Interviewer: The target is a bacterial glutamyl-tRNA amidotransferase sequence: MPTLLEQVTHDIADAMKRKDQAALGPLRMLKAALMNREVEKKKALDEAESIQVVNSLVKQRRDAAEQFRAGGRPELADREQAEIVFLQRYLPPAADEATIASAIDAAIAETGAAGPKDMGKVMKAVTARLAGLSVDGRAVSDAVKKKLAG

The starting design is a 67-residue minibinder: HHRRRRRSSESERRARLKSLVKRVEELFRFLYIDIDDDGDKEEIEEVIEEFRYRLYRLLILLPAILQ

Predicted structure:
């Protein structure tokens, strides 16, 4: 399977053939981010590390969109949001609420968790059950914390 | 002076500065992505214009990043 860096490099070549300027910007920035992370590590990225780079870029754009809207620049915020949507193609599919809720309930049952001090092992089990899906880690953590407090 | 608030704000400011440096490094890496083809003058101009636009967006965000 190609690495994310290899896939992005291929996708740039394709976007250039199509003259797809809307794709080229975010693709080139993603390639740049991946290359810089490889320089930092002094080795090729694994899949999890590559996904972390994509998520970092999504966070940057989410923060930027919020600031552009607050500053009266909704057109720039919309550009940031469009890039977020584009970058999601390089993330695993999003888990829906039902899938997340089911994974949390199953993880609590699997670990025998009874309270907040079991948070770490529940989160480990939830993460394993949601492997291959994109989730908002804070939303999942908050949901687990709420269930273990009850 | 609220030193405790300054230390917390200073820690947050340091984190934002690190994020800013990372964004700048990515932007300059973007300029050095290899464009080898002699027929790519239009592509080089396109890359430079994209760099200028992204730099402009970053500069607009700078007050919020550094506050």
């Amino acid at each position: 399977m190609p690495t994310l860096l290899e896939q992005v490099t291929h996708d740039i070549a394709d976007a250039m053939k199509r003259k797809d300027q809307a794709a080229l910007g975010p693709l080139r920035m993603l390639k740049a981010a991946l290359m810089n992370r490889e320089v930092e590590k002094k080795k090729a990225l694994d899949e999890a590390e590559s996904i972390q780079v994509v998520n970092s870029l999504v966070k940057q754009r989410r923060d930027a969109a919020e600031q552009f809207r607050a500053g009266g620049r909704p057109e720039l915020a919309d550009r940031e949001q469009a890039e977020i949507v584009f970058l999601q193609r390089y993330l695993p599919p999003a888990a829906d609420e039902a899938t997340i809720a089911s994974a949390i309930d199953a993880a609590i049952a699997e670990t025998g968790a009874a309270g907040p001090k079991d948070m770490g092992k529940v989160m480990k089990a939830v993460t394993a059950r949601l492997a291959g899906l994109s989730v908002d880690g804070r939303a999942v953590s908050d949901a687990v914390k709420k269930k273990l407090a009850g | 002076h609220h030193r405790r608030r300054r230390r917390s704000s200073e820690s947050e400011r340091r984190a934002r500065l690190k994020s800013l440096v990372k964004r700048v490094e990515e932007l300059f890496r973007f300029l050095y992505i290899d464009i080898d083809d002699d027929g790519d003058k239009e592509e080089i101009e396109e890359v430079i214009e994209e760099f200028r636009y992204r730099l402009y967006r970053l500069l607009i965000l700078l007050p919020a990043i550094l506050q």

Where do they meet?

Designer: On a mostly helical face of the target. Binder helix 1 lies along target R28 to N36, while helix 2 reaches F68, R79 and E83. All structures and outcomes here are computed rather than measured.

Interviewer: Binder E26, in helix 1, rests against target A33. How does E26W rank against the start?

Designer: The start is predicted to bind more strongly. Tryptophan adds contacts with target N36, L57 and Q60, but binder E25 and R29 lose their hydrogen bonds to N36. The bulky ring probably displaces them.

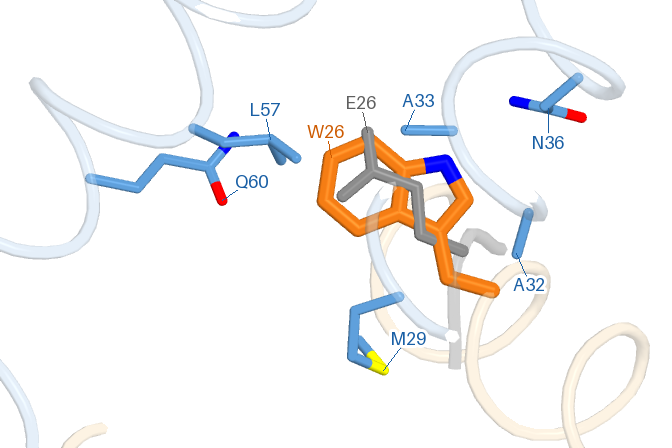
E26W near target A33, N36, L57 and Q60, with the old side chain gray, the new one orange and target residues blue. Throughout, dashed lines are the polar contacts of just the one model drawn; some don't hold up in repeat predictions, and the text doesn't count them.

Interviewer: Binder L27 only grazes target M29. Does L27S tighten or loosen binding?

Designer: It loosens it greatly, by prediction, and the variant cannot be placed reliably. Losing so faint a contact hardly explains that; perhaps leucine supports the binder's own fold.

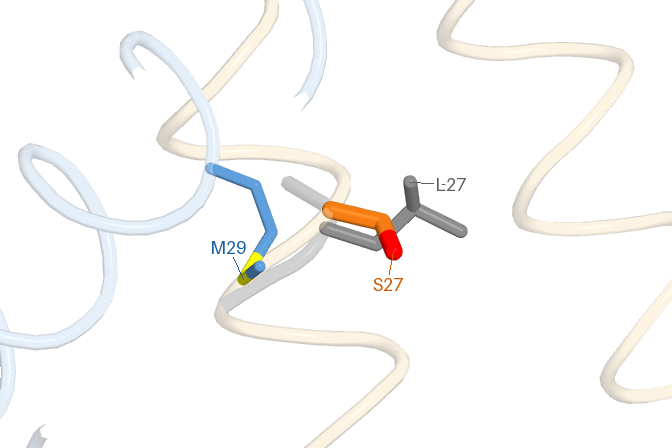
L27S beside target M29.

Interviewer: Binder Y53, in helix 2, lies against target R79 and hydrogen-bonds to it. Does Y53S improve the fit?

Designer: No, modelled binding is about unchanged. Serine scarcely reaches R79, while binder R57 picks up target L76. The tyrosine seems dispensable.

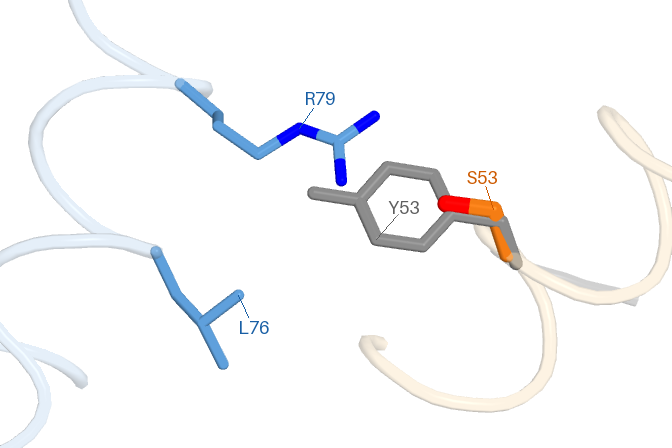
Y53S with target L76 and R79.

Interviewer: Binder R54 touches target G25 and M29 and forms a salt bridge with E83, near the like-charged R61. Does R54H retain, exceed or fall short of the running best?

Designer: It falls far short in predicted binding. Histidine keeps only M29. Shorter and mostly neutral, it presumably cannot replace the charge pairing with E83.

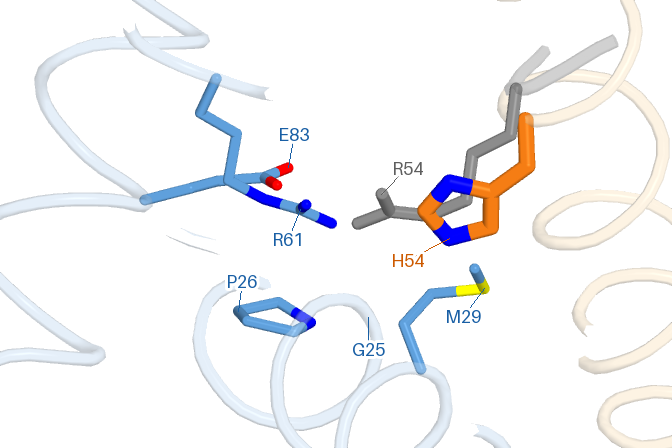
R54H among target G25, M29, R61 and E83.

Interviewer: Back to binder E26, against target A33. What's the likely effect of E26Q?

Designer: Likely no real change. Glutamine is similar in size and keeps that contact, so the negative charge appears unnecessary.

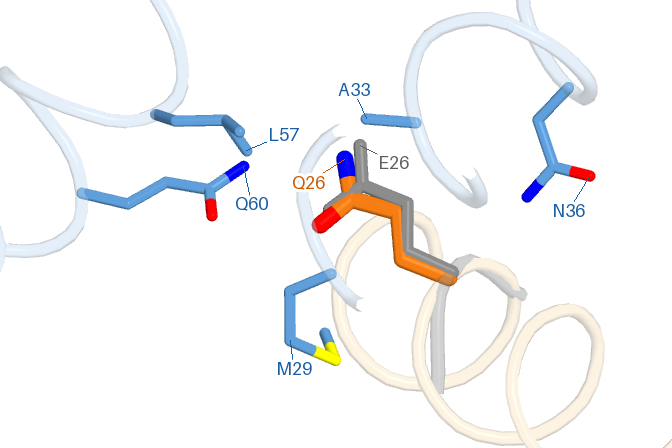
E26Q near target A33 and N36.

Interviewer: And how does E26Y, at that same contact, rank?

Designer: The running best is predicted to be stronger. Tyrosine touches target M29, A33 and N36, but binder E25 loses its backbone hydrogen bond to N36, and helix 2 loses polar links to target R79 and E83. Again, a large ring seems disruptive.

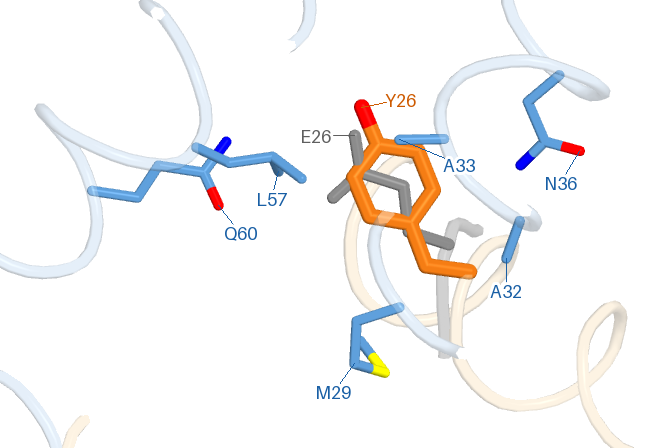
E26Y with target M29, A33 and N36.

Interviewer: Binder D34, in helix 1, has no lasting target contact. Is binding tighter or looser with D34S?

Designer: Tighter, the prediction says, so this becomes the running best. Serine meets target R28, and binder D37 gains a salt bridge to R28 and takes over the target M16 contact from binder E43. Although binder Y53 loses its hydrogen bond, a small neutral residue may let the nearby loop settle better.

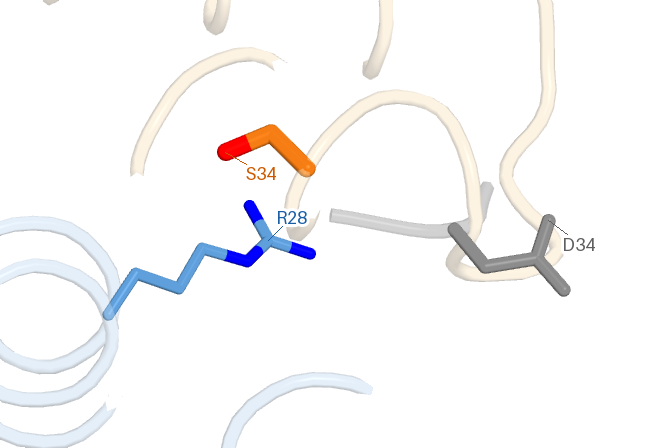
D34S by target R28, with the old binder laid onto the new pose.

Interviewer: Binder E50 touches target G25 and now forms a salt bridge with R79, close to the like-charged E83. Does E50Q improve complementarity?

Designer: No, predicted binding stays about level. Glutamine only brushes G25 and R79, while binder F30 and R54 move onto G25. Losing an attraction and a repulsion together may even out.

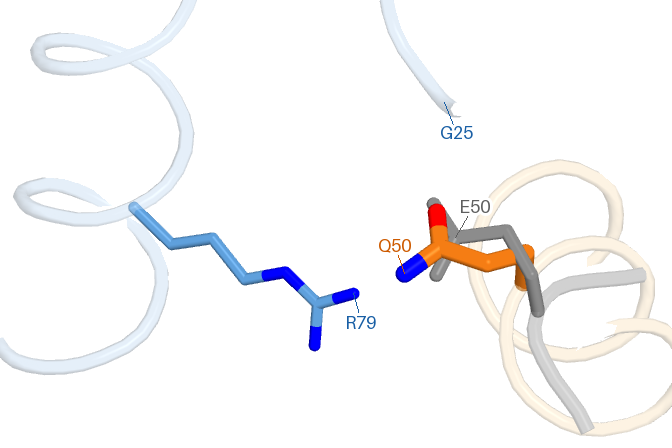
Target G25 and R79 around E50Q.

Interviewer: Does E50A, cutting back that same glutamate, retain the binding of the running best?

Designer: It is predicted to retain it. Alanine makes no persistent contact, and binder F30 and R54 again cover target G25. This side chain evidently contributes little overall.

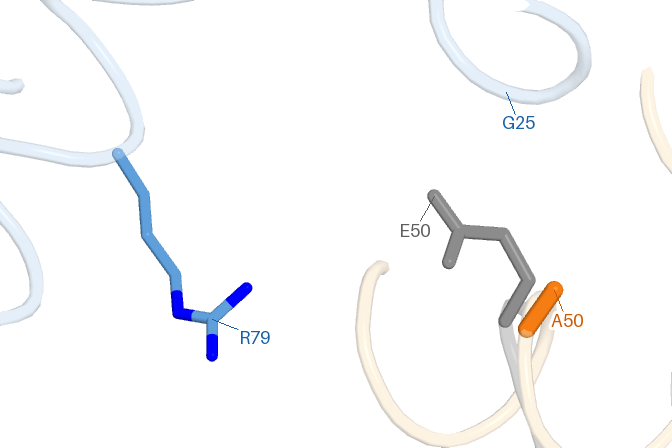
E50A with target G25 and R79.

Interviewer: Binder I60, in helix 2, leans on target F68. What would you expect from I60T?

Designer: A likely gain in binding, and it is carried forward with D34S. Threonine still touches F68, while binder L61 loses target Q67. The contacts don't explain the gain.

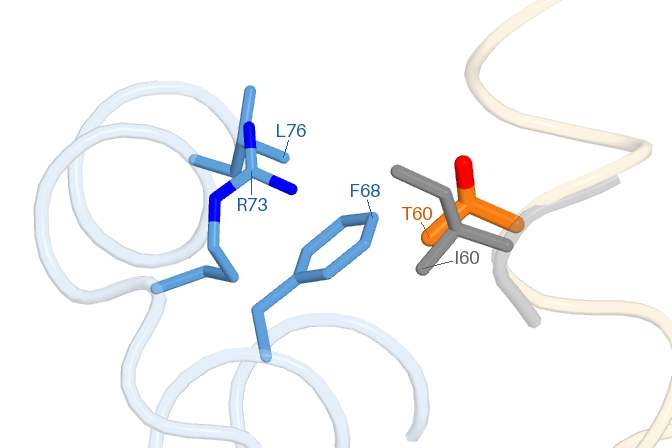
I60T near target F68, R73 and L76.

Interviewer: Binder L61 sits against target A64 and F68. Which binds more strongly, L61E or the running best?

Designer: The running best, by prediction. Glutamate merely skims target A64 and Q67, and both it and binder T60 lose F68. A charge probably suits this nonpolar patch poorly, despite new hydrogen bonds elsewhere.

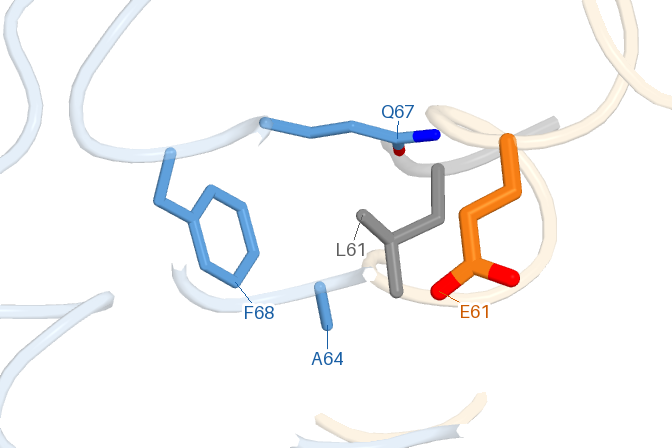
L61E facing target A64, Q67 and F68.

Interviewer: Binder R29, in helix 1, lies across target A32, M35 and N36, hydrogen-bonding to N36. Does R29V tighten or loosen things?

Designer: Modelled binding is much looser. Valine keeps A32 and M35 but loses N36 entirely, presumably lacking both the reach and the polar tip.

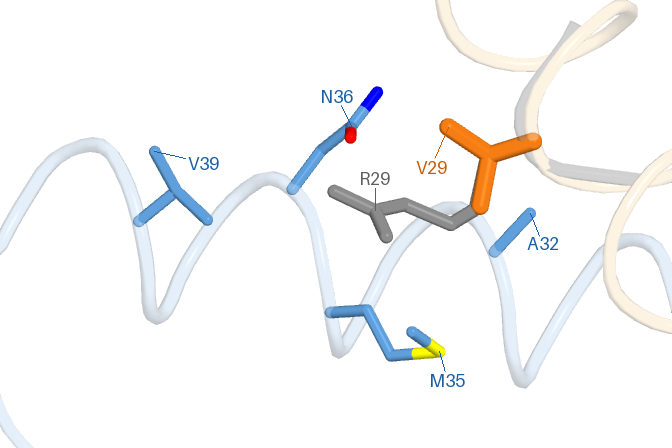
R29V with target A32, M35, N36 and V39.

Interviewer: Binder R54 now touches target M29 and still pairs with E83, near R61 and R79. Does R54W improve the fit?

Designer: No, predicted binding worsens, though less than in the histidine variant. Tryptophan contacts M29, R61 and E83 but forms no salt bridge. Its broad surface may only partly make up for the missing charge.

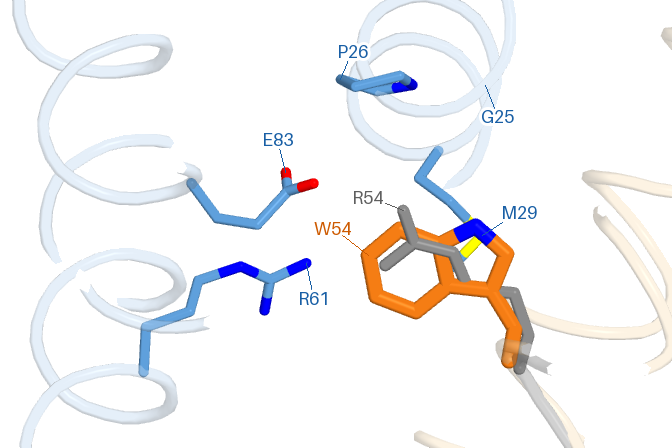
R54W among target M29, R61 and E83.

Interviewer: Binder A64, late in helix 2, touches target Q67. Does A64I match, exceed or fall short of the running best?

Designer: It about matches it in predicted binding. Isoleucine adds target F68 and G71, while binder E50 loses its salt bridge to target R79. There seems to be room here, but no net reward for filling it.

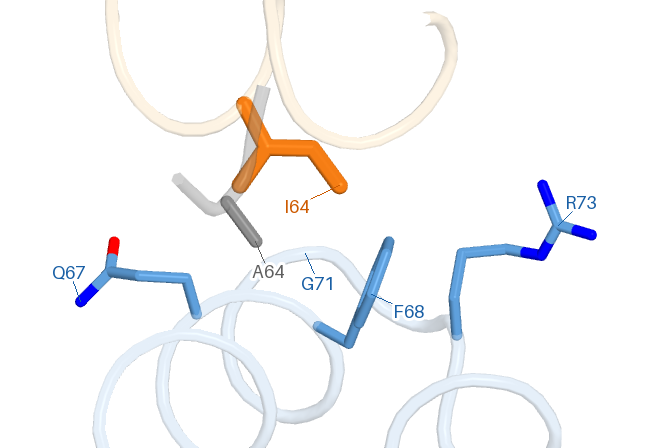
A64I by target Q67, F68 and G71, with the old binder laid onto the new pose.

Interviewer: Returning to binder R29, with its hydrogen bond to target N36, what's the likely effect of R29I?

Designer: Likely a large loss in binding. Isoleucine touches target A32, M35 and N36 but cannot supply that bond, and a new one from binder E25 to N36 doesn't compensate. As with valine, nonpolar contact alone appears insufficient.

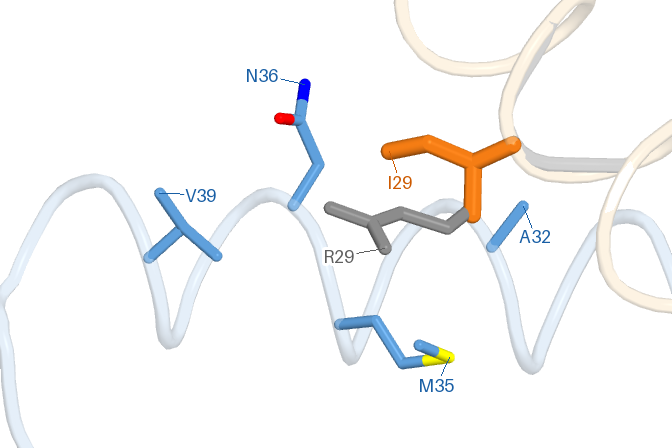
R29I against target A32, M35 and N36.

Interviewer: Binder Y56, in helix 2, hydrogen-bonds to R73 in a target loop. How does Y56I rank?

Designer: Below the running best in predicted strength. Isoleucine holds no lasting contact, and polar contacts elsewhere reshuffle. Tyrosine's length and hydroxyl are probably what let it engage R73.

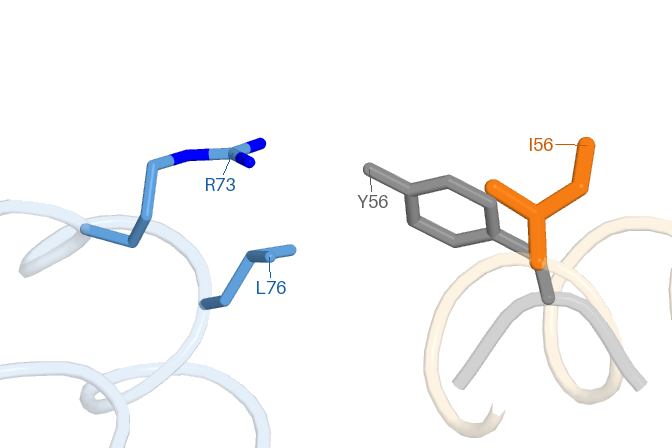
Y56I near target R73 and L76.

Interviewer: Binder S34 nestles against target R28. Is binding tightened or loosened with S34L?

Designer: Sharply loosened, by the look of the prediction. Leucine touches R28 and adds target A32, but salt bridges from binder K22 to target E40 and binder E50 to target R79 disappear, while other polar contacts form. The extra bulk may shift the whole binder.

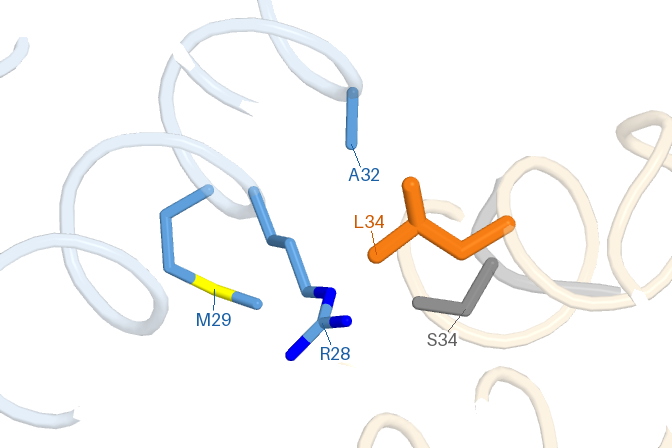
S34L with target R28, M29 and A32, the old binder laid onto the new pose.

Interviewer: Which design comes out best overall?

Designer: D34S/I60T, predicted to bind far better than the start, with a confidently modelled interface: HHRRRRRSSESERRARLKSLVKRVEELFRFLYISIDDDGDKEEIEEVIEEFRYRLYRLLTLLPAILQ

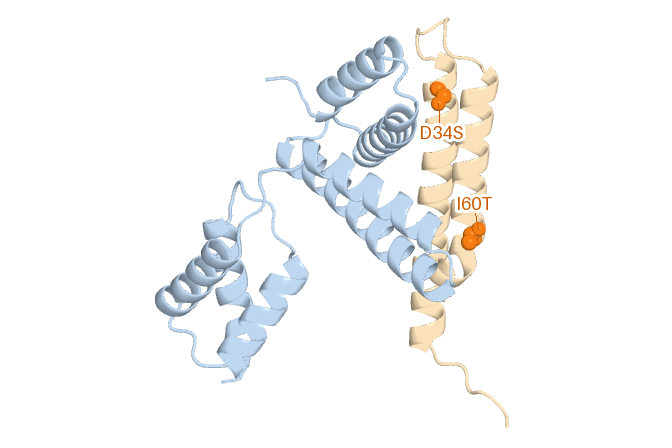
The final complex, with the target pale blue, the binder pale orange and the side chains changed from the start as orange spheres.

Interviewer: So what does this target want from a binder?

Designer: The predictions favor arginine at binder 29, to lie over target A32 and M35 and hydrogen-bond to N36, and at binder 54, to pair with target E83. They favor tyrosine at binder 56 for target R73, and threonine at 60 with leucine at 61 against target F68. Small, neutral serine does best of the residues tried at binder 34, where acidic loop residues D37 and E42 pair with nearby target R28. Binder F30 and I33 add nonpolar contact along that target helix, though neither is varied.

Binder positions 50, 53 and 64 tolerate the edits tried, and 26 accepts glutamine. The predictions argue against large rings at 26 or 54, short branched side chains at 29, leucine at 34, a negative charge at 61, and swapping leucine 27 for serine, however little it touches the target.